The target is a DUF1871 family protein from Pseudomonadota.

Target sequence: MNSSTNALEIEVHKILLQEWDPIGIQSIPEAQNEYDSYVLGICKMLGEGLATEKLYEHLRWIESEHMGLDGDEHHTGHVAKKLANLLK

Starting nanobody, numbered sequentially along the chain: QVQLVESGGGLVQAGGSLRLSCAASGIPLILLKMAWYRQDPGKQRALVARINPKGKAEYDDSVKGRFTISRDNAKNTVHLQMNSLKPEDTAVYYCNAFRFATYRNYWGQGTQVTVSS

Backbone model:
């Protein structure tokens, strides 16, 4: 159903920008869509029921390999748990 | 439209210093991973230094201790401070930006650095 998929995408987008935000861009008006490319992949992972640790590993890969950041393991762990709880 | 403009290249004697600058326009610098590459005639561009949005720098082994990359997000500029220059450092230096959201690379026109012995 398109509305439930859209609702999940909205909540994932919100968490990525407002909670995850590894670059620190949430307050920059022209940057609000910078994490959009990750939303659908994460929604697919949630829909497939992947373990929270797989979500964590995915976010850490983006931070370290794609963005080149050291990151914050505890914070990213919290974000992964929050994402995993969206369908529970 | 993202544009990168390098400046600060030139001719310098061995042992001297140069400071390269890269001015970015069309996007806040914080959205970019910034780097300096060099190109020798007939060769592929090689990474010299890279700096992430948080200011962490990485260097090619040949320039560690001599070159410093830095970023100024407020001025939307990246710099390469090149100290203790050697003739082997002679090359065209390019500013590179990688935009995380689009996976696109942007390049400046290059600036020539020539180190005489």
């Amino acid at each position: 159903m398109n509305s439930s998929t859209n609702a999940l995408e909205i909540e994932v987008h919100k968490i990525l920008l407002q909670e995850w935000d590894p670059i620190g861009i949430q307050s920059i008006p022209e940057a609000q869509n910078e994490y959009d490319s990750y939303v659908l992949g994460i929604c697919k992972m949630l829909g497939e029921g992947l373990a929270t640790e797989k979500l964590y590993e995915h976010l850490r890969w983006i931070e370290s390999e794609h963005m080149g950041l050291d990151g914050d393991e505890h914070h990213t762990g919290h974000v992964a748990k929050k994402l995993a709880n969206l369908l529970k | 439209q993202v544009q990168l403009v390098e400046s600060g290249g030139g001719l310098v004697q061995a042992g001297g210093s140069l400071r390269l600058s890269c001015a970015a326009s069309g996007i806040p610098l914080i959205l970019l991973k910034m780097a300096w590459y060099r190109q020798d005639p007939g060769k592929q561009r090689a990474l010299v230094a890279r700096i992430n949005p948080k200011g962490k720098a990485e260097y090619d082994d040949s320039v560690k201790g001599r070159f410093t990359i830095s970023r100024d997000n407020a001025k939307n500029t990246v710099h390469l401070q090149m100290n203790s220059l050697k003739p082997e450092d002679t090359a065209v230096y390019y500013c590179n930006a990688f935009r995380f959201a689009t996976y696109r690379n942007y390049w400046g026109q290059g600036t020539q650095v020539t180190v005489s012995s």

Every structure and outcome here is a computed view of the interface, and none is a laboratory measurement.

Does a mutant carrying p.Leu31Arg and p.Lys54Glu show enhanced predicted affinity over the starting nanobody? No, it is greatly diminished, and the model cannot place it reliably. In the starting design, Leu31 in CDR1 rests against the target's Ile25, Ala31 and Glu34, and Lys54 in CDR2 against its Ile23 and Leu69. Adding one charge and reversing another may disturb these largely nonpolar contacts, but the two effects cannot be separated here.

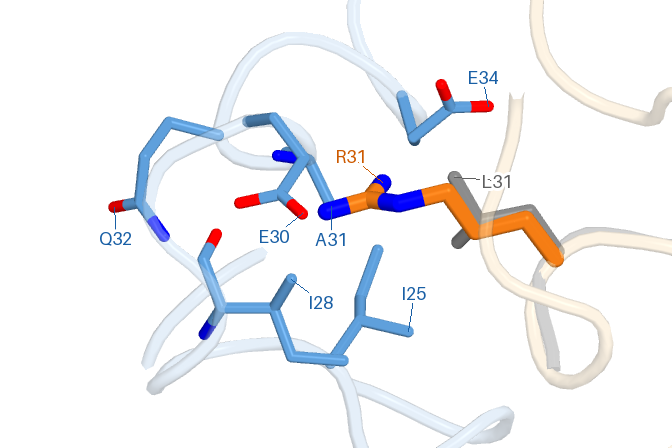
The p.Leu31Arg mutation laid onto the earlier pose near target Ile25, Ala31 and Glu34, with the old side chain gray, the new one orange and target residues blue. In every panel, a dashed line is a polar contact in that particular model; the text counts only contacts that most of the models share.

In which direction does p.Asn52Gly move predicted binding? Upward: it improves. Asn52 in CDR2 hydrogen-bonds to the backbone of target Gly68 and leans on Leu69, whereas glycine only grazes Met67 and Gly68. Yet the binder's Pro53 now reaches Leu69, and its Lys54 gains a hydrogen bond to the backbone of target Pro22. Removing the side chain probably lets the loop settle more snugly. This mutant becomes the current lead.

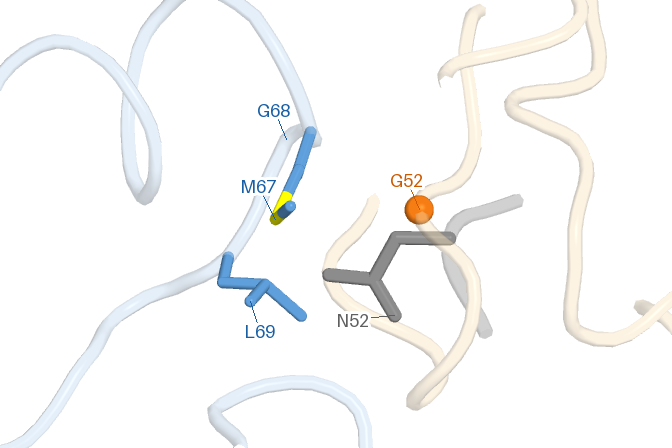
The p.Asn52Gly mutation beside target Met67, Gly68 and Leu69.

Is p.Lys56Val predicted to strengthen the nanobody's hold? No, it weakens it. Lys56 in CDR2 lies along target Leu69 and Asp70 and forms a salt bridge with the latter. Valine still touches Asp70, but it is short and uncharged, and losing both the bridge and Leu69 is the likely cost.

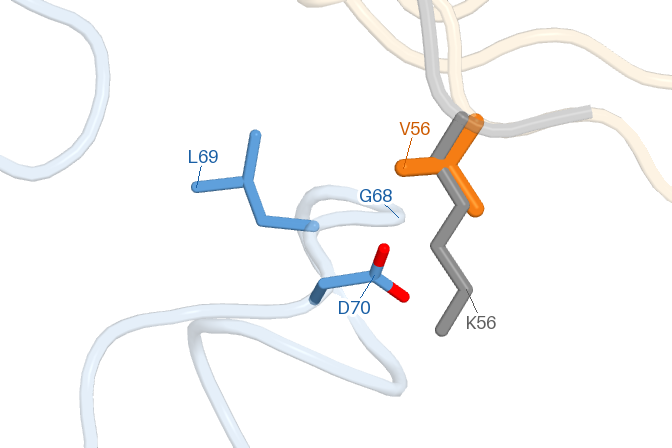
The p.Lys56Val mutation beside target Leu69 and Asp70.

Do p.Leu31Ile and p.Lys54Leu together enhance predicted affinity over the current lead? No, it is comparable, and the lead stands. Ile31 keeps only target Glu34, while Leu54 keeps Leu69 but loses Ile23 and the hydrogen bond to Pro22. The contacts do not explain why these losses cost so little.

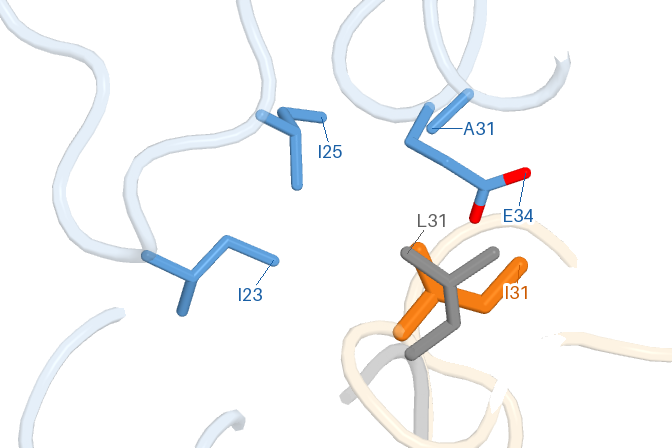
The p.Leu31Ile mutation near target Ile25, Ala31 and Glu34.

Which way does modelled binding go with p.Phe100Trp? Downward: it deteriorates. Phe100 in CDR3 nestles among target Ile23, His66 and Met67, with a backbone hydrogen bond to His66. Tryptophan touches the same residues but trades that bond for one to Glu34. Its larger ring system may push the backbone out of position.

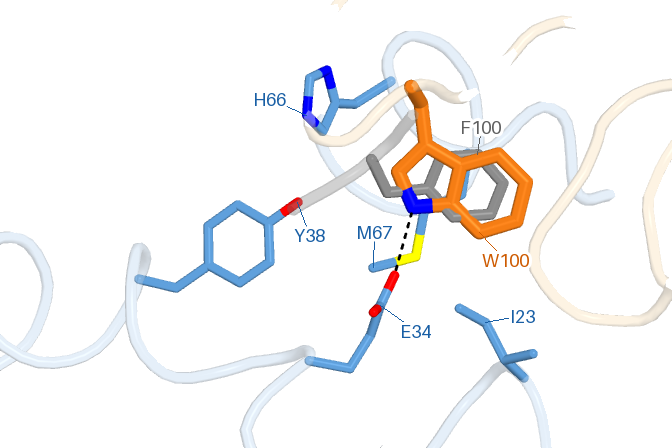
The p.Phe100Trp mutation among target Ile23, Glu34, His66 and Met67.

Does p.Pro53Ser tighten the predicted grip? No, binding becomes much weaker, and no dependable binding mode emerges. Pro53 in CDR2 sits against target Ile23 and Leu69. Proline offers a nonpolar ring and restrains the backbone, and a small, polar serine plausibly gives up both advantages.

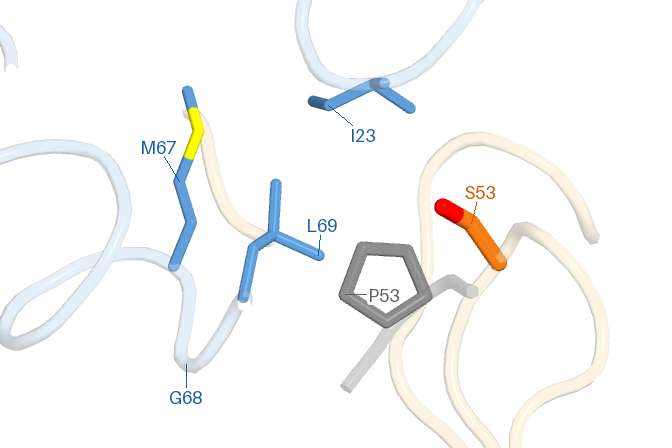
The p.Pro53Ser mutation near target Ile23 and Leu69.

Is enhanced affinity expected for the p.Phe98Pro mutant? No, it is sharply diminished, and the complex becomes uncertain. Phe98, at the start of CDR3, lies against target His66. Proline removes the aromatic ring and a backbone hydrogen-bond donor, so it could both lose the contact and distort the loop.

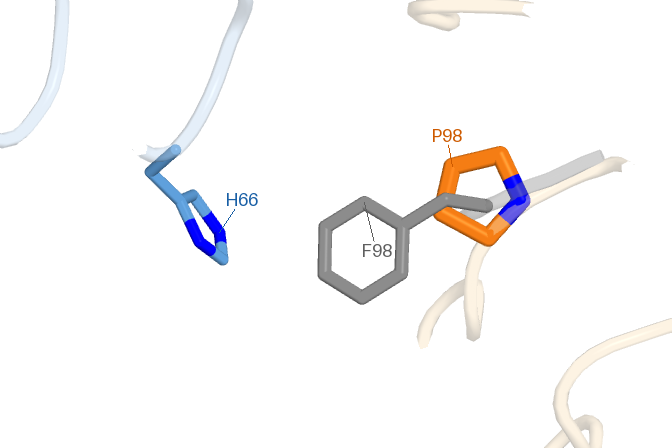
The p.Phe98Pro mutation laid onto the earlier pose beside target His66.

What direction does predicted binding take with p.Lys56Phe? It goes down. Like valine, phenylalanine touches target Asp70 but loses Leu69 and the salt bridge. The binder's Leu31 also slips off target Ala31. With both a small and a large hydrophobic replacement falling short, lysine's charge and flexible reach seem to be what matters.

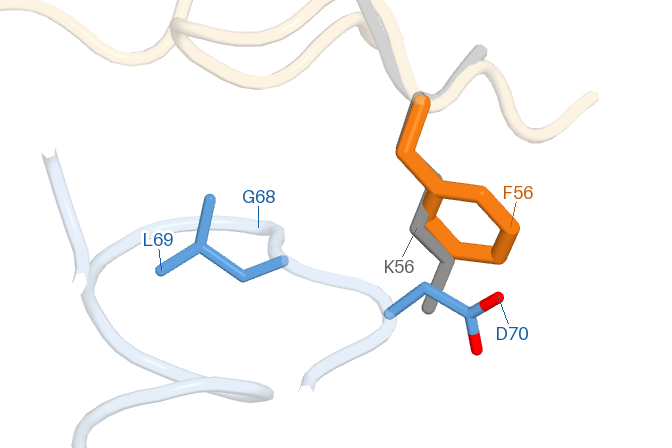
The p.Lys56Phe mutation beside target Leu69 and Asp70.

Does p.Tyr103Arg strengthen the modelled interaction? No, it gets weaker. Tyr103 in CDR3 rests on target His66, while arginine merely brushes Ser37, Tyr38 and His66. The binder's Phe100 also loses its backbone hydrogen bond to His66, suggesting that the tyrosine ring helps hold the loop in place.

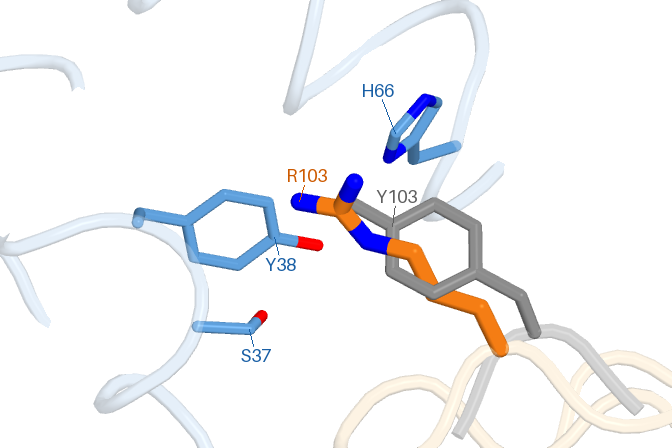
The p.Tyr103Arg mutation near target Ser37, Tyr38 and His66.

Does the p.Phe100Leu mutant show enhanced predicted affinity? Yes, and it becomes the current lead. Leucine keeps the contacts with target Ile23, His66 and Met67, along with the backbone hydrogen bond to His66. Unchanged contacts cannot explain the gain, but the poorer result with tryptophan suggests that this spot suits a compact hydrophobic side chain.

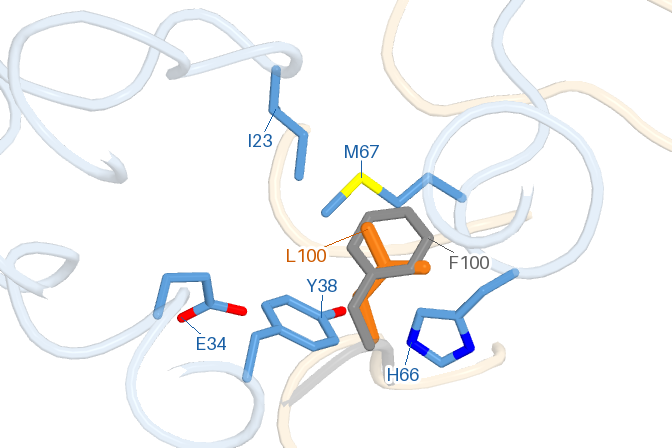
The p.Phe100Leu mutation among target Ile23, His66 and Met67.

Which way do p.Pro28Leu and p.Leu32Phe, both in CDR1, shift computed binding? Upward, and both are carried forward in the current lead. The binder's Pro28 only skims target Glu30, and leucine adds just a light touch on target Ile28. Position 32 has no lasting target contact with either side chain, and the binder's Ala101 loses Glu34. These contacts hardly account for the improvement. A change in loop shape is possible, but neither mutation can be credited alone.

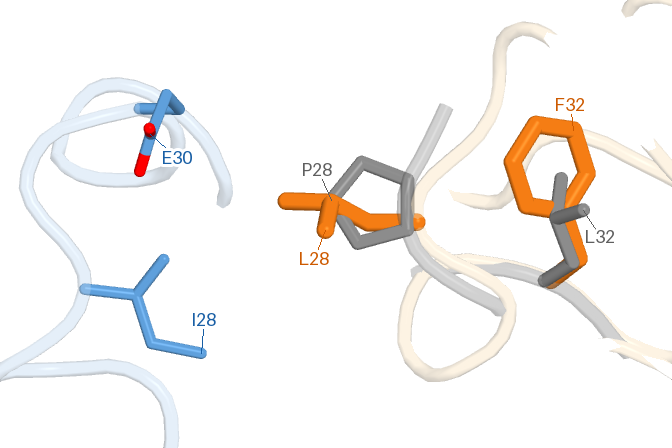
The p.Pro28Leu and p.Leu32Phe mutations, shown with target Ile28 and Glu30.

Are p.Gly52Asn and p.Asn105Asp expected to strengthen the hold? No, they weaken it greatly, leaving the nanobody's position unresolved. Gly52 lies lightly against target Met67 and Gly68, and Asn105 in CDR3 makes no regular target contact. Restoring asparagine undoes an earlier gain, while aspartate adds negative charge against an acidic target. Either or both could be responsible.

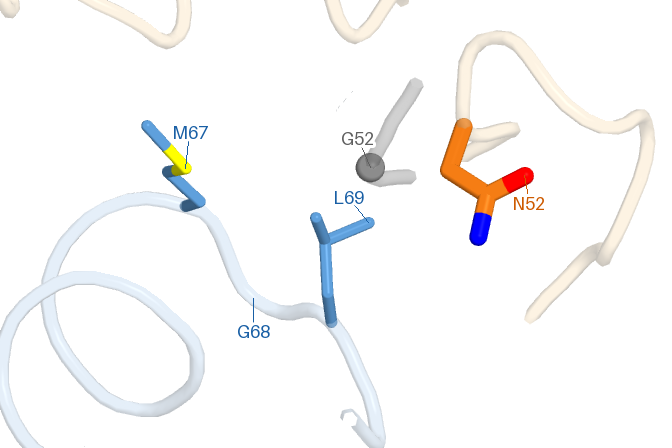
The p.Gly52Asn mutation beside target Met67, Gly68 and Leu69.

Does p.Leu31Arg on its own enhance predicted affinity? No, it is greatly diminished, with no trustworthy placement. In the current lead, Leu31 sits against target Ala31 and Glu34. Arginine might seem a natural partner for the glutamate, but its long, charged side chain apparently fits this spot poorly. In this background, that mutation alone is enough for a large loss.

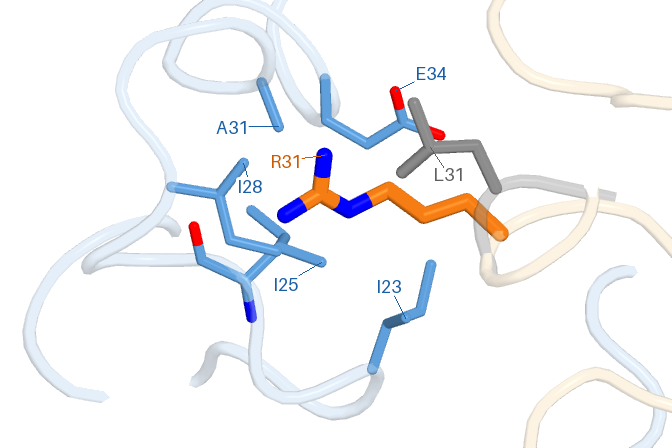
The p.Leu31Arg mutation laid onto the earlier pose near target Ala31 and Glu34.

In what direction do p.Phe98Asp and p.Leu100Pro take modelled binding? Steeply downward, and the model finds no convincing complex. Phe98 and Leu100 both contact target His66, and Leu100 also touches Met67 and makes the backbone hydrogen bond. Aspartate replaces a ring with a charge, and proline constrains the backbone, so either could disrupt this part of the interface.

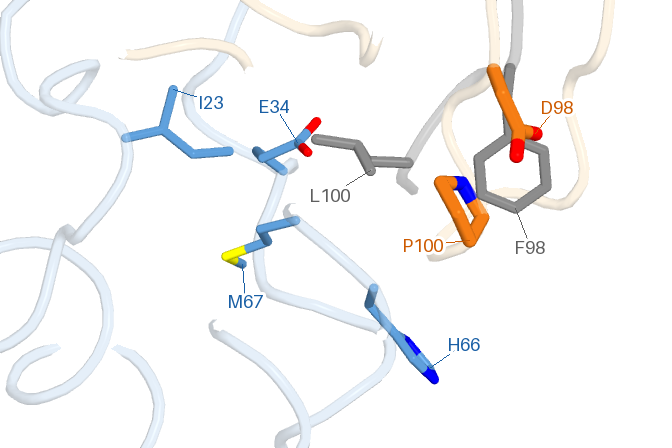
The p.Phe98Asp and p.Leu100Pro mutations near target His66 and Met67.

Does p.Leu100Phe strengthen predicted binding in the current lead? No, it weakens it. Phenylalanine keeps Met67 and the backbone bond to His66 and reaches target Ile23, but it no longer lies snugly against His66. The binder's Lys33 loses Met67 and gains a hydrogen bond to the backbone of target Glu65, while its Leu28 settles onto target Ile28. The mixed changes suggest that the ring shifts the fit, and leucine is now preferred in two backgrounds.

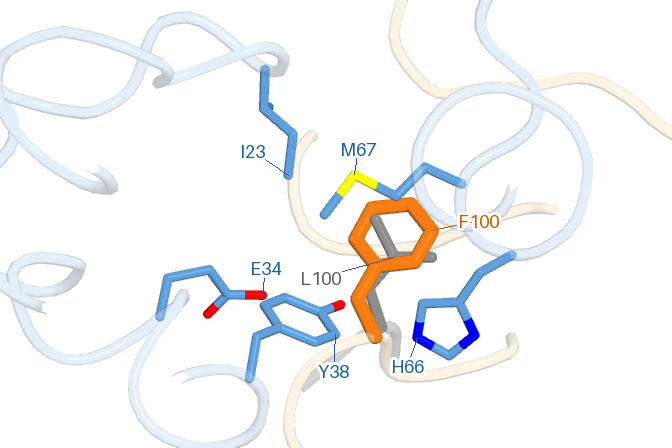
The p.Leu100Phe mutation among target Ile23, His66 and Met67.

Is the p.Leu28Ser mutant predicted to have enhanced affinity? No, it is much diminished. The binder's Leu28 only grazes target Ile28 and Glu30. Serine loses even that, although the binder's Ala101 regains Glu34. Such faint contacts do not explain so large a drop, though leucine's nonpolar bulk may support CDR1 in some other way.

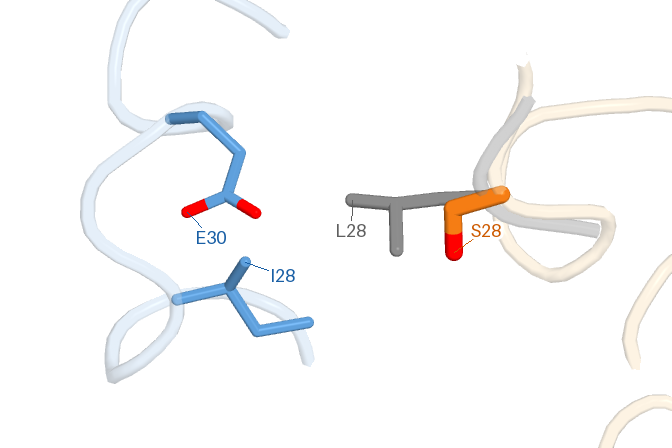
The p.Leu28Ser mutation near target Ile28 and Glu30.

Where does predicted binding go with p.Leu31Met and p.Phe98Leu? Far downward, with no reliable arrangement of the two chains. In the current lead, Leu31 meets target Ala31 and Glu34, and Phe98 meets His66. Both replacements are hydrophobic, so shape probably matters too. Every mutant lacking Phe98 fares badly, which hints at a need for its ring, but methionine may share the blame here.

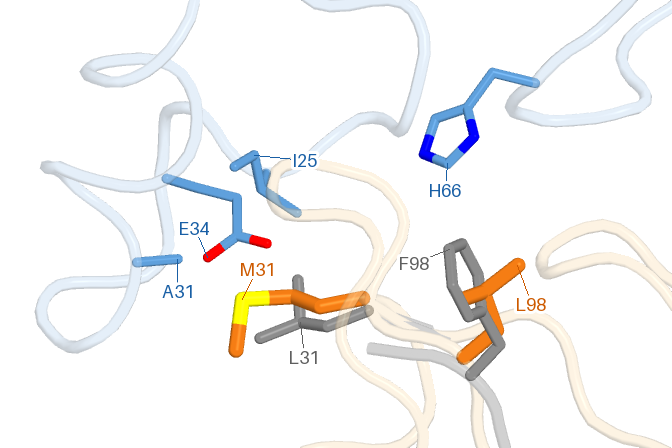
The p.Leu31Met and p.Phe98Leu mutations near target Ala31, Glu34 and His66.

The best design overall carries p.Pro28Leu, p.Leu32Phe, p.Asn52Gly and p.Phe100Leu. It is predicted to bind far better than the starting nanobody, and its interface is modelled with confidence.

Final sequence: QVQLVESGGGLVQAGGSLRLSCAASGILLILFKMAWYRQDPGKQRALVARIGPKGKAEYDDSVKGRFTISRDNAKNTVHLQMNSLKPEDTAVYYCNAFRLATYRNYWGQGTQVTVSS

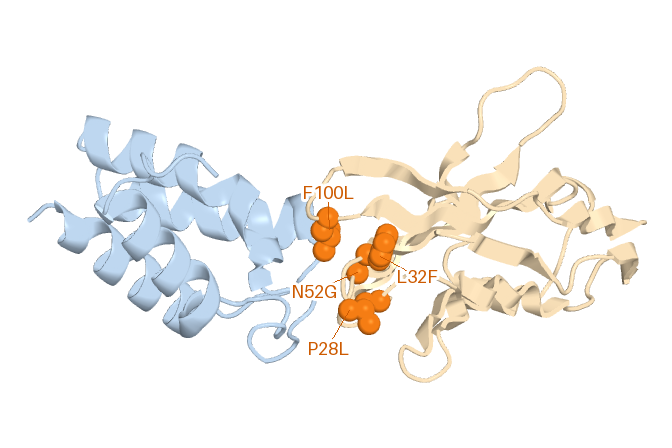
The whole final complex, with the target pale blue, the binder pale orange and the side chains that differ from the start as orange spheres.

What, then, does this target want from a binder? Around its His66 and Met67, the predictions favor aromatic rings at binder positions 98 and 103 and a compact leucine at 100, whose backbone hydrogen-bonds to His66. The binder's Lys33 also contacts both residues. In CDR2, they favor glycine at 52, proline at 53 against target Leu69, and lysine at 56 to pair with Asp70. Lys54 contacts target Pro22, Ile23 and Leu69, though leucine is tolerated there alongside isoleucine at 31.

In CDR1, the predictions favor a branched hydrophobic residue at 31, facing target Ala31 and Glu34, and leucine at 28, with Phe32 retained but never tested alone. The binder's Ile30 covers target Ile23 and Ile25, and its Arg99 forms a salt bridge with Glu34, although neither is varied. The modelled results argue against arginine at 31 or 103, serine at 28 or 53, proline at 98, hydrophobic replacements for Lys56, and bulky rings at 100.